A binder for this site on a gammaproteobacterial peptidylprolyl isomerase has to solve a mixed chemical problem. Aromatic and aliphatic side chains, which favor burial, lie beside glutamates and exposed backbone groups, which need polar partners once water is displaced. The binder here is a nanobody, numbered sequentially along its chain rather than by an antibody scheme. All structures and binding outcomes are predictions, with no affinity measurements behind them.

Target sequence: MSSEVIVAGKFVQFTYEIVDQAGQMVEKIDTPVGYVHGGNSELIPRLEQELAGHKPGDQVVMRMSPDEGFGPRREELTFTDDLDNVPPEFRHIGAEIQMHNDKGEVKTFRVSHIGDGKLTADGNHPLAGQTMTFRINVVSVREASEAEKAAEGAEEPPPTAH

Starting nanobody: QVQLVESGGGLVQAGGSLRLSCAASGSGVSSYAIGWYRQAPGKQRDFLAVISASGITRYADSVKGRFTISRDNAKNTAYLQMNSLKVEDTAVYYCAAWNEIRIPKVYWGQGTQVTVSS

Computed backbone of the complex, before any changes:
Amino acid sequence: MSSEVIVAGKFVQFTYEIVDQAGQMVEKIDTPVGYVHGGNSELIPRLEQELAGHKPGDQVVMRMSPDEGFGPRREELTFTDDLDNVPPEFRHIGAEIQMHNDKGEVKTFRVSHIGDGKLTADGNHPLAGQTMTFRINVVSVREASEAEKAAEGAEEPPPTAH
Amino acid sequence: QVQLVESGGGLVQAGGSLRLSCAASGSGVSSYAIGWYRQAPGKQRDFLAVISASGITRYADSVKGRFTISRDNAKNTAYLQMNSLKVEDTAVYYCAAWNEIRIPKVYWGQGTQVTVSS
């Protein structure tokens, strides 16, 4: 019955640190950030999963492999095509190209090279291929307001029944 | 829904300095890491520098001591101060932004040309 446990419909605030595989600090956020649990916050899914069931004062430490976060660097996430096959609006370095596969998944590629009549685009995240450690401190948990749910574009929350 | 616009590129003599700006717009941009990259003709994109949302900076070895990244959250702008420029620094410079705790989505600017003459 505790209203302070992280479940769908709660507004959660936390602080966090991110360190890389060598132990170097990548990020340190001491001002709490907030999200609506079970909403459309777009938190990394593993991060939201690990926070579920925790309460204020809890510390959560998780290692996030490339597959769970920013992905491994993959050569198949780089493509090269004849420049003439690429729509003119994308014929510049830095252009974003959204590719759809047969399963409806969308991947954004960024044009990284144009030369010799060819265009190359890269879909790897800048942090791809790294294992990161997240250290999270749960600061507060409360019922989300209607305004907070709306700000994340959340649909109706899941039923409270389990 | 983050848009990035680079500015400050141009022609500069070797040994000179140039300051690039990356103006960001969109909600929550102060919570984004911002990085600078460059690409010279015929070369792969090179990482240069990144500043985290809290201000932690990291640099590629090739530019340490010459380049400095900073940010001004009140202006939603990141800067790359480039000193002691070399002809080899000639490239198109791009900024990128991403949130470190949200589903990976990288926003890129359009690029700004930097040309270092001897």
């Amino acid at each position: 019955m505790s209203s302070e446990v992280i479940v769908a419909g709660k507004f959660v605030q936390f602080t966090y640190e991110i360190v890389d595989q060598a132990g170097q600090m990548v990020e340190k956020i001491d001002t709490p950030v907030g999200y609506v649990h079970g909403g459309n916050s777009e938190l990394i899914p593993r991060l939201e999963q690990e926070l579920a069931g925790h309460k204020p004062g809890d510390q959560v430490v998780m290692r996030m492999s490339p597959d769970e976060g920013f992905g491994p660097r993959r050569e198949e996430l780089t493509f090269t095509d004849d420049l003439d096959n690429v729509p003119p609006e994308f014929r510049h370095i830095g252009a974003e190209i959204q590719m759809h596969n047969d399963k409806g998944e969308v991947k954004t590629f960024r044009v990284s090279h144009i030369g010799d009549g060819k265009l190359t685009a890269d879909g790897n995240h800048p942090l791809a291929g790294q294992t990161m450690t997240f250290r999270i401190n749960v600061v507060s948990v409360r019922e989300a307001s209607e305004a907070e749910k709306a700000a994340e574009g959340a649909e109706e929350p899941p039923p409270t029944a389990h | 829904q983050v848009q990035l616009v680079e500015s400050g590129g141009g022609l500069v003599q070797a040994g000179g300095s140039l300051r690039l700006s990356c103006a960001a717009s969109g909600s929550g941009v102060s919570s984004y890491a911002i990085g600078w990259y460059r690409q010279a003709p015929g070369k792969q994109r090179d990482f240069l520098a990144v500043i985290s949302a809290s201000g932690i900076t990291r640099y590629a070895d090739s530019v340490k001591g010459r380049f400095t990244i900073s940010r001004d959250n009140a202006k939603n702008t990141a800067y790359l101060q480039m000193n002691s420029l070399k002809v080899e620094d000639t490239a198109v410079y791009y900024c990128a932004a991403w949130n470190e705790i949200r589903i990976p989505k990288v926003y890129w600017g359009q690029g700004t040309q930097v040309t270092v003459s001897s």

The nanobody's CDR2 loop meets the target around Glu27, while its CDR3 loop reaches a hydrophobic patch that includes the target's Phe14, Tyr16, Leu43 and Leu47. Every swap is made in the nanobody, and each round is compared with the current lead, initially the starting design.

## Round 1

Swapping Arg102 to His gives what is expected to be a stronger binder. Both side chains rest against the target's Glu42 and Leu43, but histidine hydrogen-bonds to Glu42, whereas arginine bonded to the Ser41 backbone. The pose shifts, bringing the binder's Ile101 against the target's Phe134 at the cost of two framework hydrogen bonds. The compact ring may let CDR3 settle further into the hydrophobic patch. This becomes the current lead.

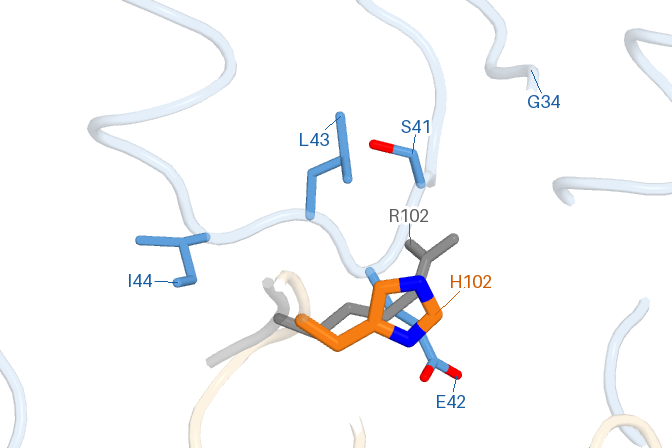
Arg102 to His near the target's Ser41, Glu42 and Leu43, with the old side chain gray, the new one orange and target residues blue. Each close-up shows one of several predicted models, with close polar atoms joined by dashes; the text counts only contacts that most of the models share.

## Round 2

With Ser52 to Gly, Glu100 to Thr and Ile101 to Val, the design is expected to be a far weaker binder. No reliable pose emerges, so the new contacts are unknown. The swaps remove Ser52's hydrogen-bonding hydroxyl beside the target's Glu27 and shorten two side chains that touch hydrophobic residues. Any could contribute, and none is kept.

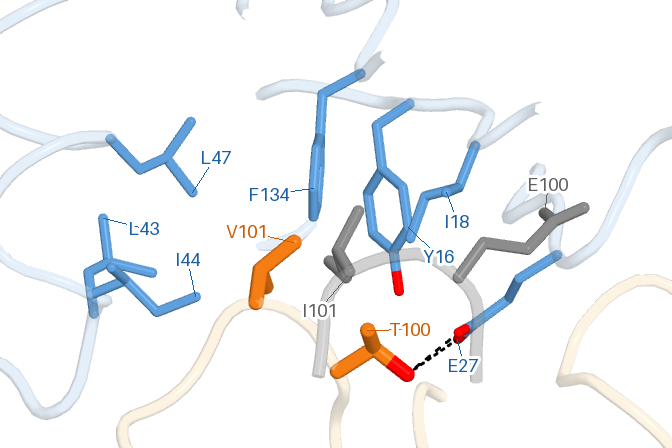
Ile101 to Val and Glu100 to Thr, with the target's Tyr16, Ile18, Glu27 and Leu43.

## Round 3

Ser54 to Gly and Ile56 to Phe together are expected to make a weaker binder. Serine hydrogen-bonds through its hydroxyl to the target's Glu27 and the Lys28 backbone; glycine retains only a main-chain bond to Glu27. Phe56 extends its packing to the target's Lys28, and Ser52 gains a bond to the target's Val26 backbone, but these apparently fail to compensate. The current lead stays.

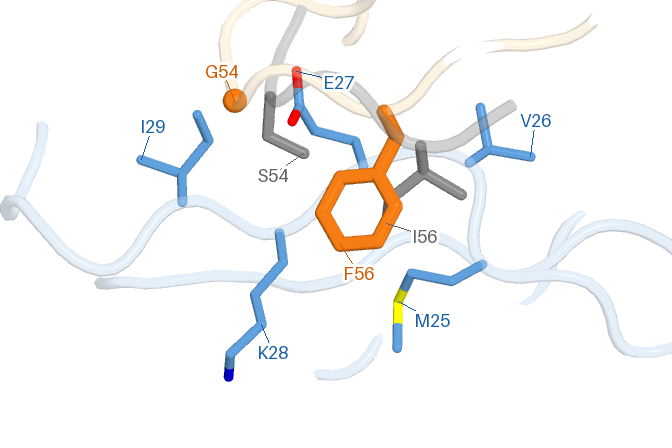
Ile56 to Phe and Ser54 to Gly along the target's Met25 to Ile29.

## Round 4

A much weaker binder is expected from Ile56 to Val with Pro104 to Arg. The shorter valine loses the target's Glu27, and arginine lies against its His125, whereas proline touched Phe70. As the pose moves, the target's Ile18 and Phe134 lose contacts with CDR3. Giving up proline's rigidity may unsettle that loop, though the swaps cannot be separated. Both are dropped.

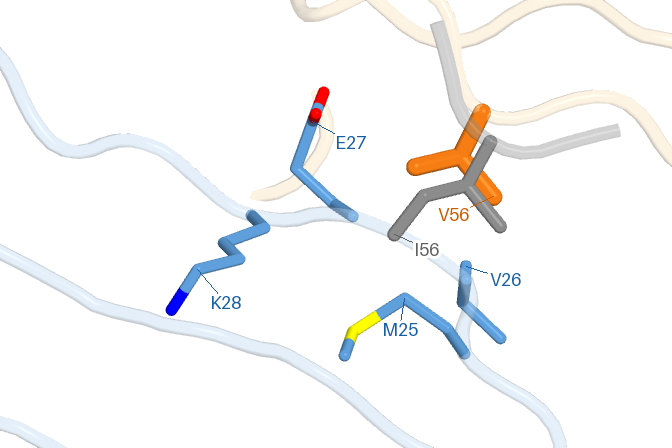
Ile56 to Val beside the target's Met25, Val26 and Glu27.

## Round 5

Ile56 to Trp, Glu100 to His and Pro104 to Asp yield a design expected to be a far weaker binder. Its placement is too uncertain for contacts to explain the result. An aspartate where proline met the target's nonpolar Phe70 is one possible liability. The current lead is unchanged.

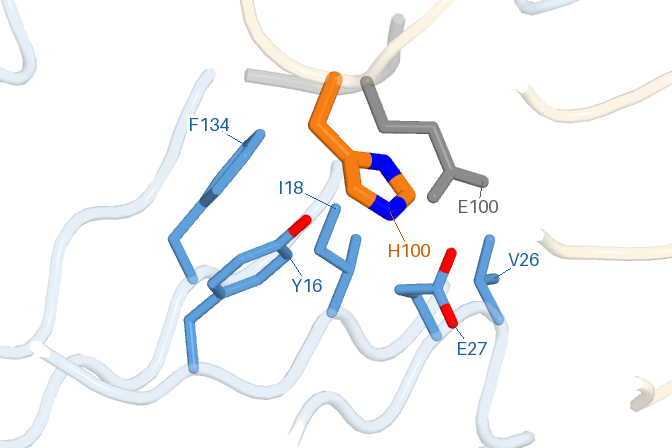
Glu100 to His, laid onto the earlier design's pose, near the target's Ile18, Val26 and Glu27.

## Round 6

The combination of Ile56 to Tyr, Arg58 to His and Glu100 to Tyr is expected to be a stronger binder. Glu100 held a negative charge close to the target's Glu27. Tyrosine removes that pairing, keeps contact with Ile18 and Glu27, and adds Val26 and Leu127. In the shifted pose, Tyr56 covers the target's Met25 and Lys28, while position 58 remains peripheral. Charge relief and broader packing are plausible explanations, although no swap is isolated. All three enter the current lead.

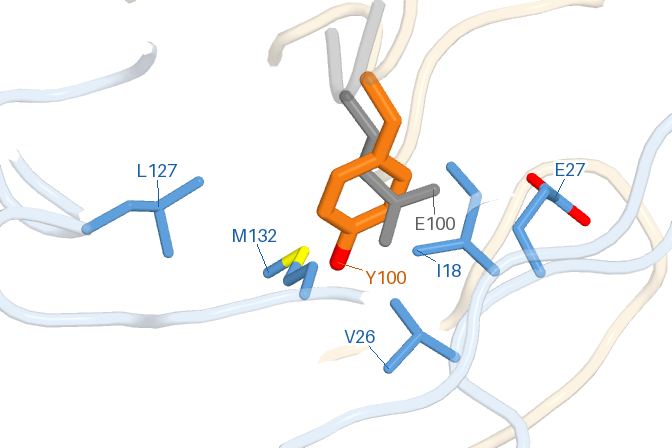
Glu100 to Tyr among the target's Ile18, Val26, Glu27 and Leu127.

## Round 7

Returning His58 to Arg and swapping Ile103 to Lys is expected to produce a stronger binder. Lysine preserves the backbone pairing with the target's Glu42, adds a hydrogen bond to the Ser41 backbone and packs against Pro45. Its long, positively charged side chain plausibly suits this acidic loop. Arg58 only grazes the target's Gln130, while the binder's Trp108 gains contact with the target's Arg110. Both swaps carry forward into the current lead.

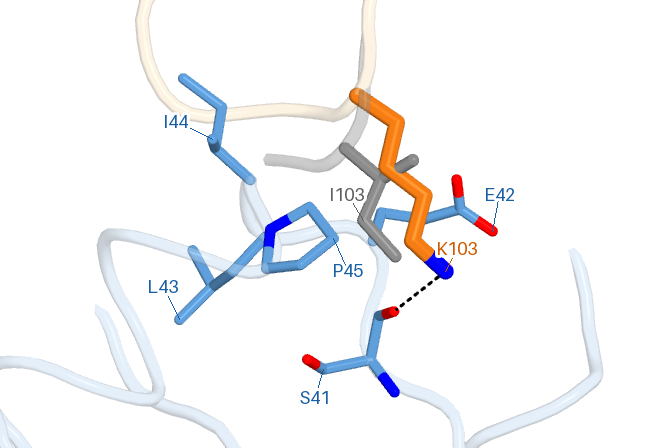
Ile103 to Lys beside the target's Ser41, Glu42 and Pro45.

## Round 8

After Ser52 to Val and Val106 to Phe, the expectation is a much weaker binder. The variant has no dependable pose. Valine cannot reproduce serine's hydrogen bond to the target's Glu27, and phenylalanine may be too large where Val106 meets the target's His125 and Pro126. Neither is retained.

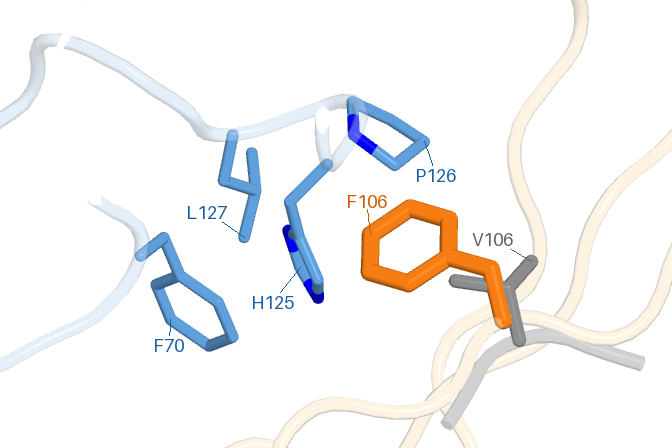
Val106 to Phe near the target's His125 and Pro126.

## Round 9

Ala53 to Tyr, Ile101 to Tyr and Pro104 to Tyr are expected to make a far weaker binder. Tyr101 keeps the target's Phe14 and Tyr16 and reaches Val33, but loses Leu43, Leu47 and Phe134, suggesting that the ring fits the patch poorly. Tyr104 loses the target's Phe70. The pose shifts, and Tyr53's new contact with the target's Ile29 and a salt bridge from Arg58 to its Asp20 do not rescue the design. The current lead stands.

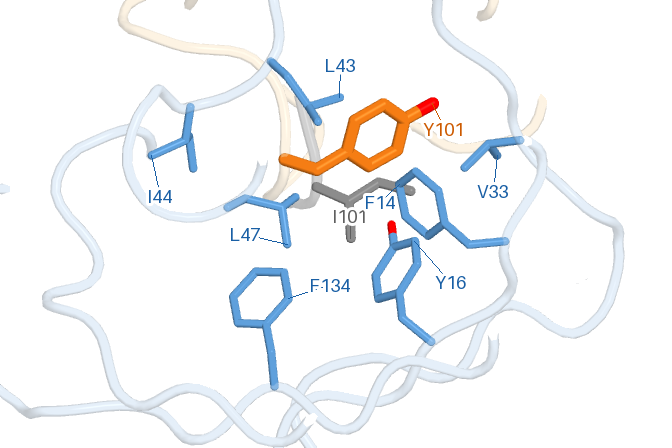
Ile101 to Tyr, with the old binder laid onto the new pose, among the target's Phe14, Tyr16, Leu43 and Phe134.

## Round 10

On its own, Ser52 to Asn is expected to give a weaker binder. Asparagine trades serine's hydrogen bond and packing with the target's Glu27 for contact with Val26 and a bond to its backbone. Polarity alone thus seems insufficient; the short hydroxyl appears better placed for Glu27. Serine stays.

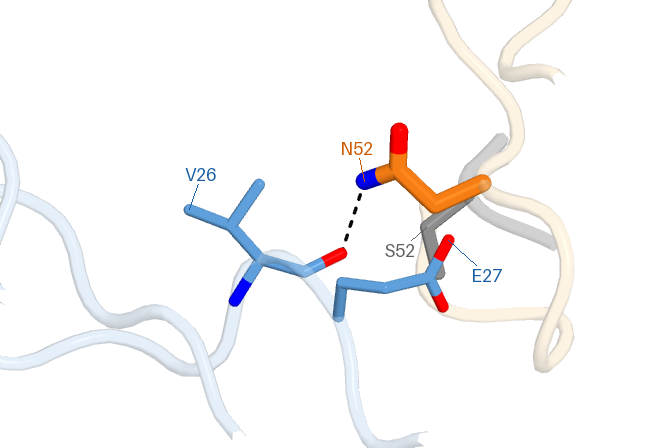
Ser52 to Asn beside the target's Val26 and Glu27.

## Round 11

The design with Tyr100 to Ser and Ile101 to Leu is expected to be a much weaker binder. Leucine reaches the same target residues as isoleucine, but serine makes only glancing contacts in place of tyrosine's broad packing. The pose shifts, and the binder's Trp98 moves from the target's Leu127 to Phe70. Loss of the ring is the likelier cause, though leucine is not tested alone. Both are discarded.

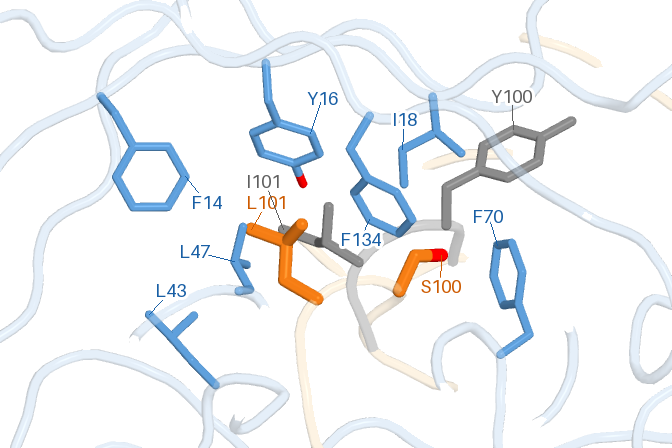
Ile101 to Leu and Tyr100 to Ser, with the target's Phe14, Tyr16, Ile18 and Phe134.

## Round 12

Ser54 to Pro with His102 to Gly leaves what is expected to be a far weaker binder. Proline has neither a hydroxyl nor a backbone NH, and all of position 54's hydrogen bonds disappear. In the altered pose, the binder's Ser52 and Ala53 also lose their bonds to the target's Glu27. Gly102 merely brushes the target's Glu42, against which histidine packed. The current lead remains.

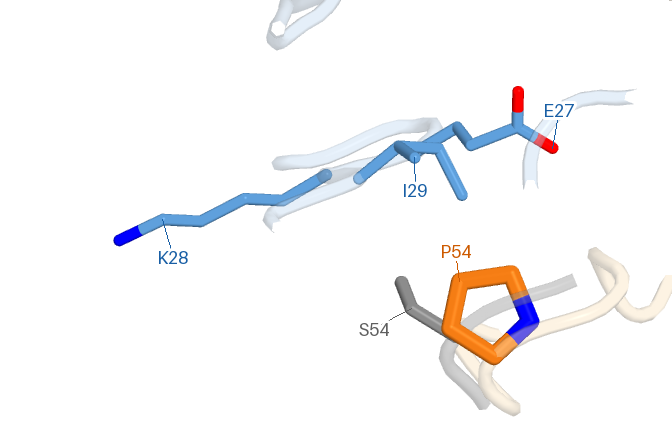
Ser54 to Pro near the target's Glu27, Lys28 and Ile29.

## Round 13

A far weaker binder is expected when Ser54 to His accompanies Arg58 to Gln. Histidine keeps the main-chain bond to the target's Glu27 and touches Ile29, but loses both hydroxyl-mediated bonds. Position 58 makes only marginal contact either way, which points tentatively to position 54. Neither swap is adopted.

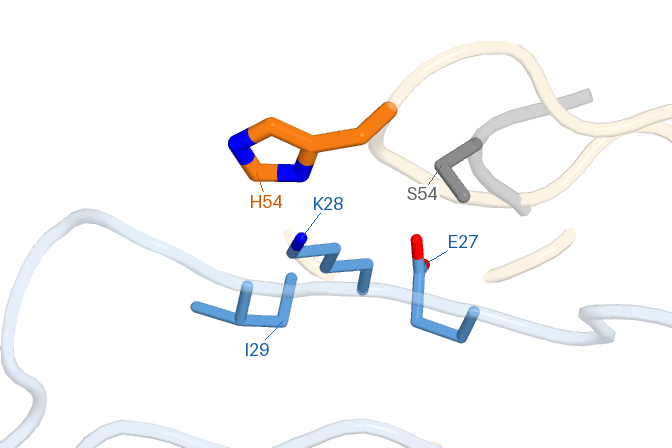
Ser54 to His beside the target's Glu27, Lys28 and Ile29.

## Round 14

Ser27 to Thr and Tyr56 to Trp result in a design expected to be a weaker binder. The binder's position 27, in CDR1, has no lasting target contact before or after. Tryptophan touches only the target's Met25, losing Glu27 and Lys28, and the pose shifts. The larger ring may sit poorly along this strand. The current lead is kept.

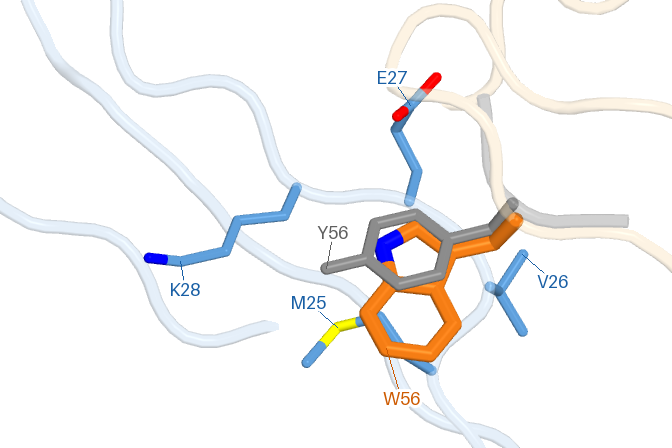
Tyr56 to Trp along the target's Met25 to Lys28.

## Round 15

Together, Ser27 to Met, Gly28 to Phe and Pro104 to Tyr are expected to give a much weaker binder. Neither CDR1 position engages the target steadily. Tyr104 exchanges the target's Phe70 for His125, and in the shifted pose Lys103 loses the target's Pro45. This again suggests that proline shapes CDR3, although indirect CDR1 effects remain possible. All three are dropped.

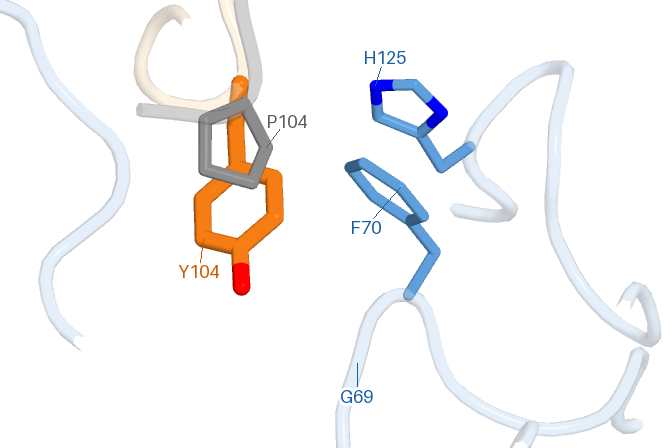
Pro104 to Tyr near the target's Phe70 and His125.

## Round 16

Val106 to Trp alone is expected to make a weaker binder. Tryptophan retains the target's His125 and Pro126 and adds Asn124, but the framework's Gln39 loses its hydrogen bond to the target's Ser112 backbone. The added bulk may strain the neighboring interface. Valine stays.

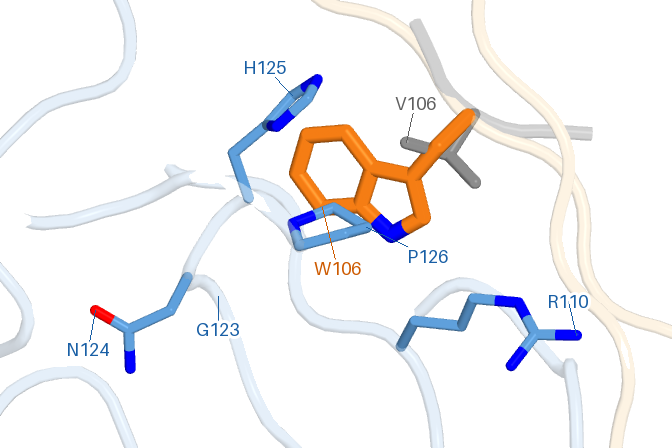
Val106 to Trp beside the target's Asn124, His125 and Pro126.

## Round 17

Pairing Tyr100 to Val with Val106 to Trp gives what is expected to be a far weaker binder. Trp106 touches the same residues as in round 16, while Val100 loses the target's Val26. The pose shifts, and Arg58 gains a salt bridge to the target's Asp20. Because the predicted loss exceeds that from Trp106 alone, shrinking position 100 appears to carry its own cost. The current lead holds.

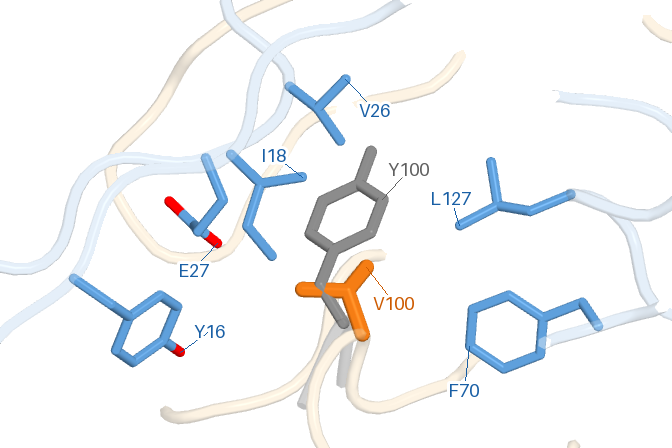
Tyr100 to Val among the target's Ile18, Val26, Glu27 and Leu127.

## The final design

The best design is the one from round 7, carrying Ile56 to Tyr, Glu100 to Tyr, Arg102 to His and Ile103 to Lys. It is expected to be a much stronger binder than the starting nanobody, and its interface is modelled with confidence.

Final nanobody: QVQLVESGGGLVQAGGSLRLSCAASGSGVSSYAIGWYRQAPGKQRDFLAVISASGYTRYADSVKGRFTISRDNAKNTAYLQMNSLKVEDTAVYYCAAWNYIHKPKVYWGQGTQVTVSS

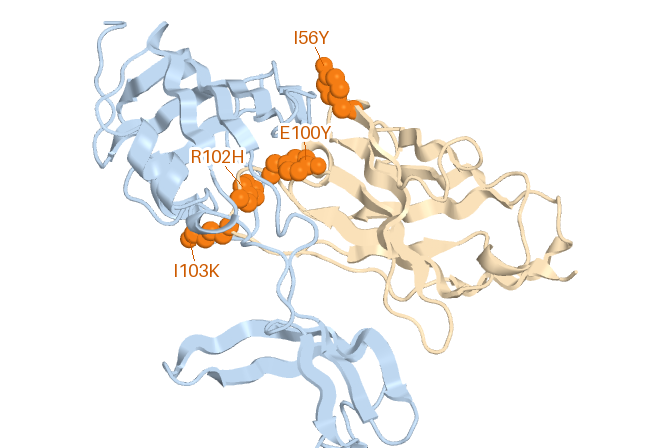
The final complex, with the target pale blue, the binder pale orange and side chains that differ from the start as orange spheres.

## What the target wants

The predictions favor small hydroxyl side chains at binder positions 52 and 54, which join the Ala53 backbone in hydrogen-bonding to the target's Glu27. Tyr56 lies alongside, and Tyr100 offers a large, uncharged ring spanning the target's Ile18, Val26, Glu27 and Leu127. Position 101 appears to suit a branched aliphatic side chain such as isoleucine, which contacts the target's Phe14, Tyr16, Leu43, Leu47 and Phe134. His102 and Lys103 line the target's Glu42 loop, while the compact Pro104 and Val106 meet its Phe70 and its His125 and Pro126, respectively.

The predictions disfavor replacing either serine or the proline, placing an acid or a small residue at 100, and adding bulky rings at 101 or 106. Most of these preferences are inferred from combined swaps; only those at 52, 102 and 106 have support from single ones.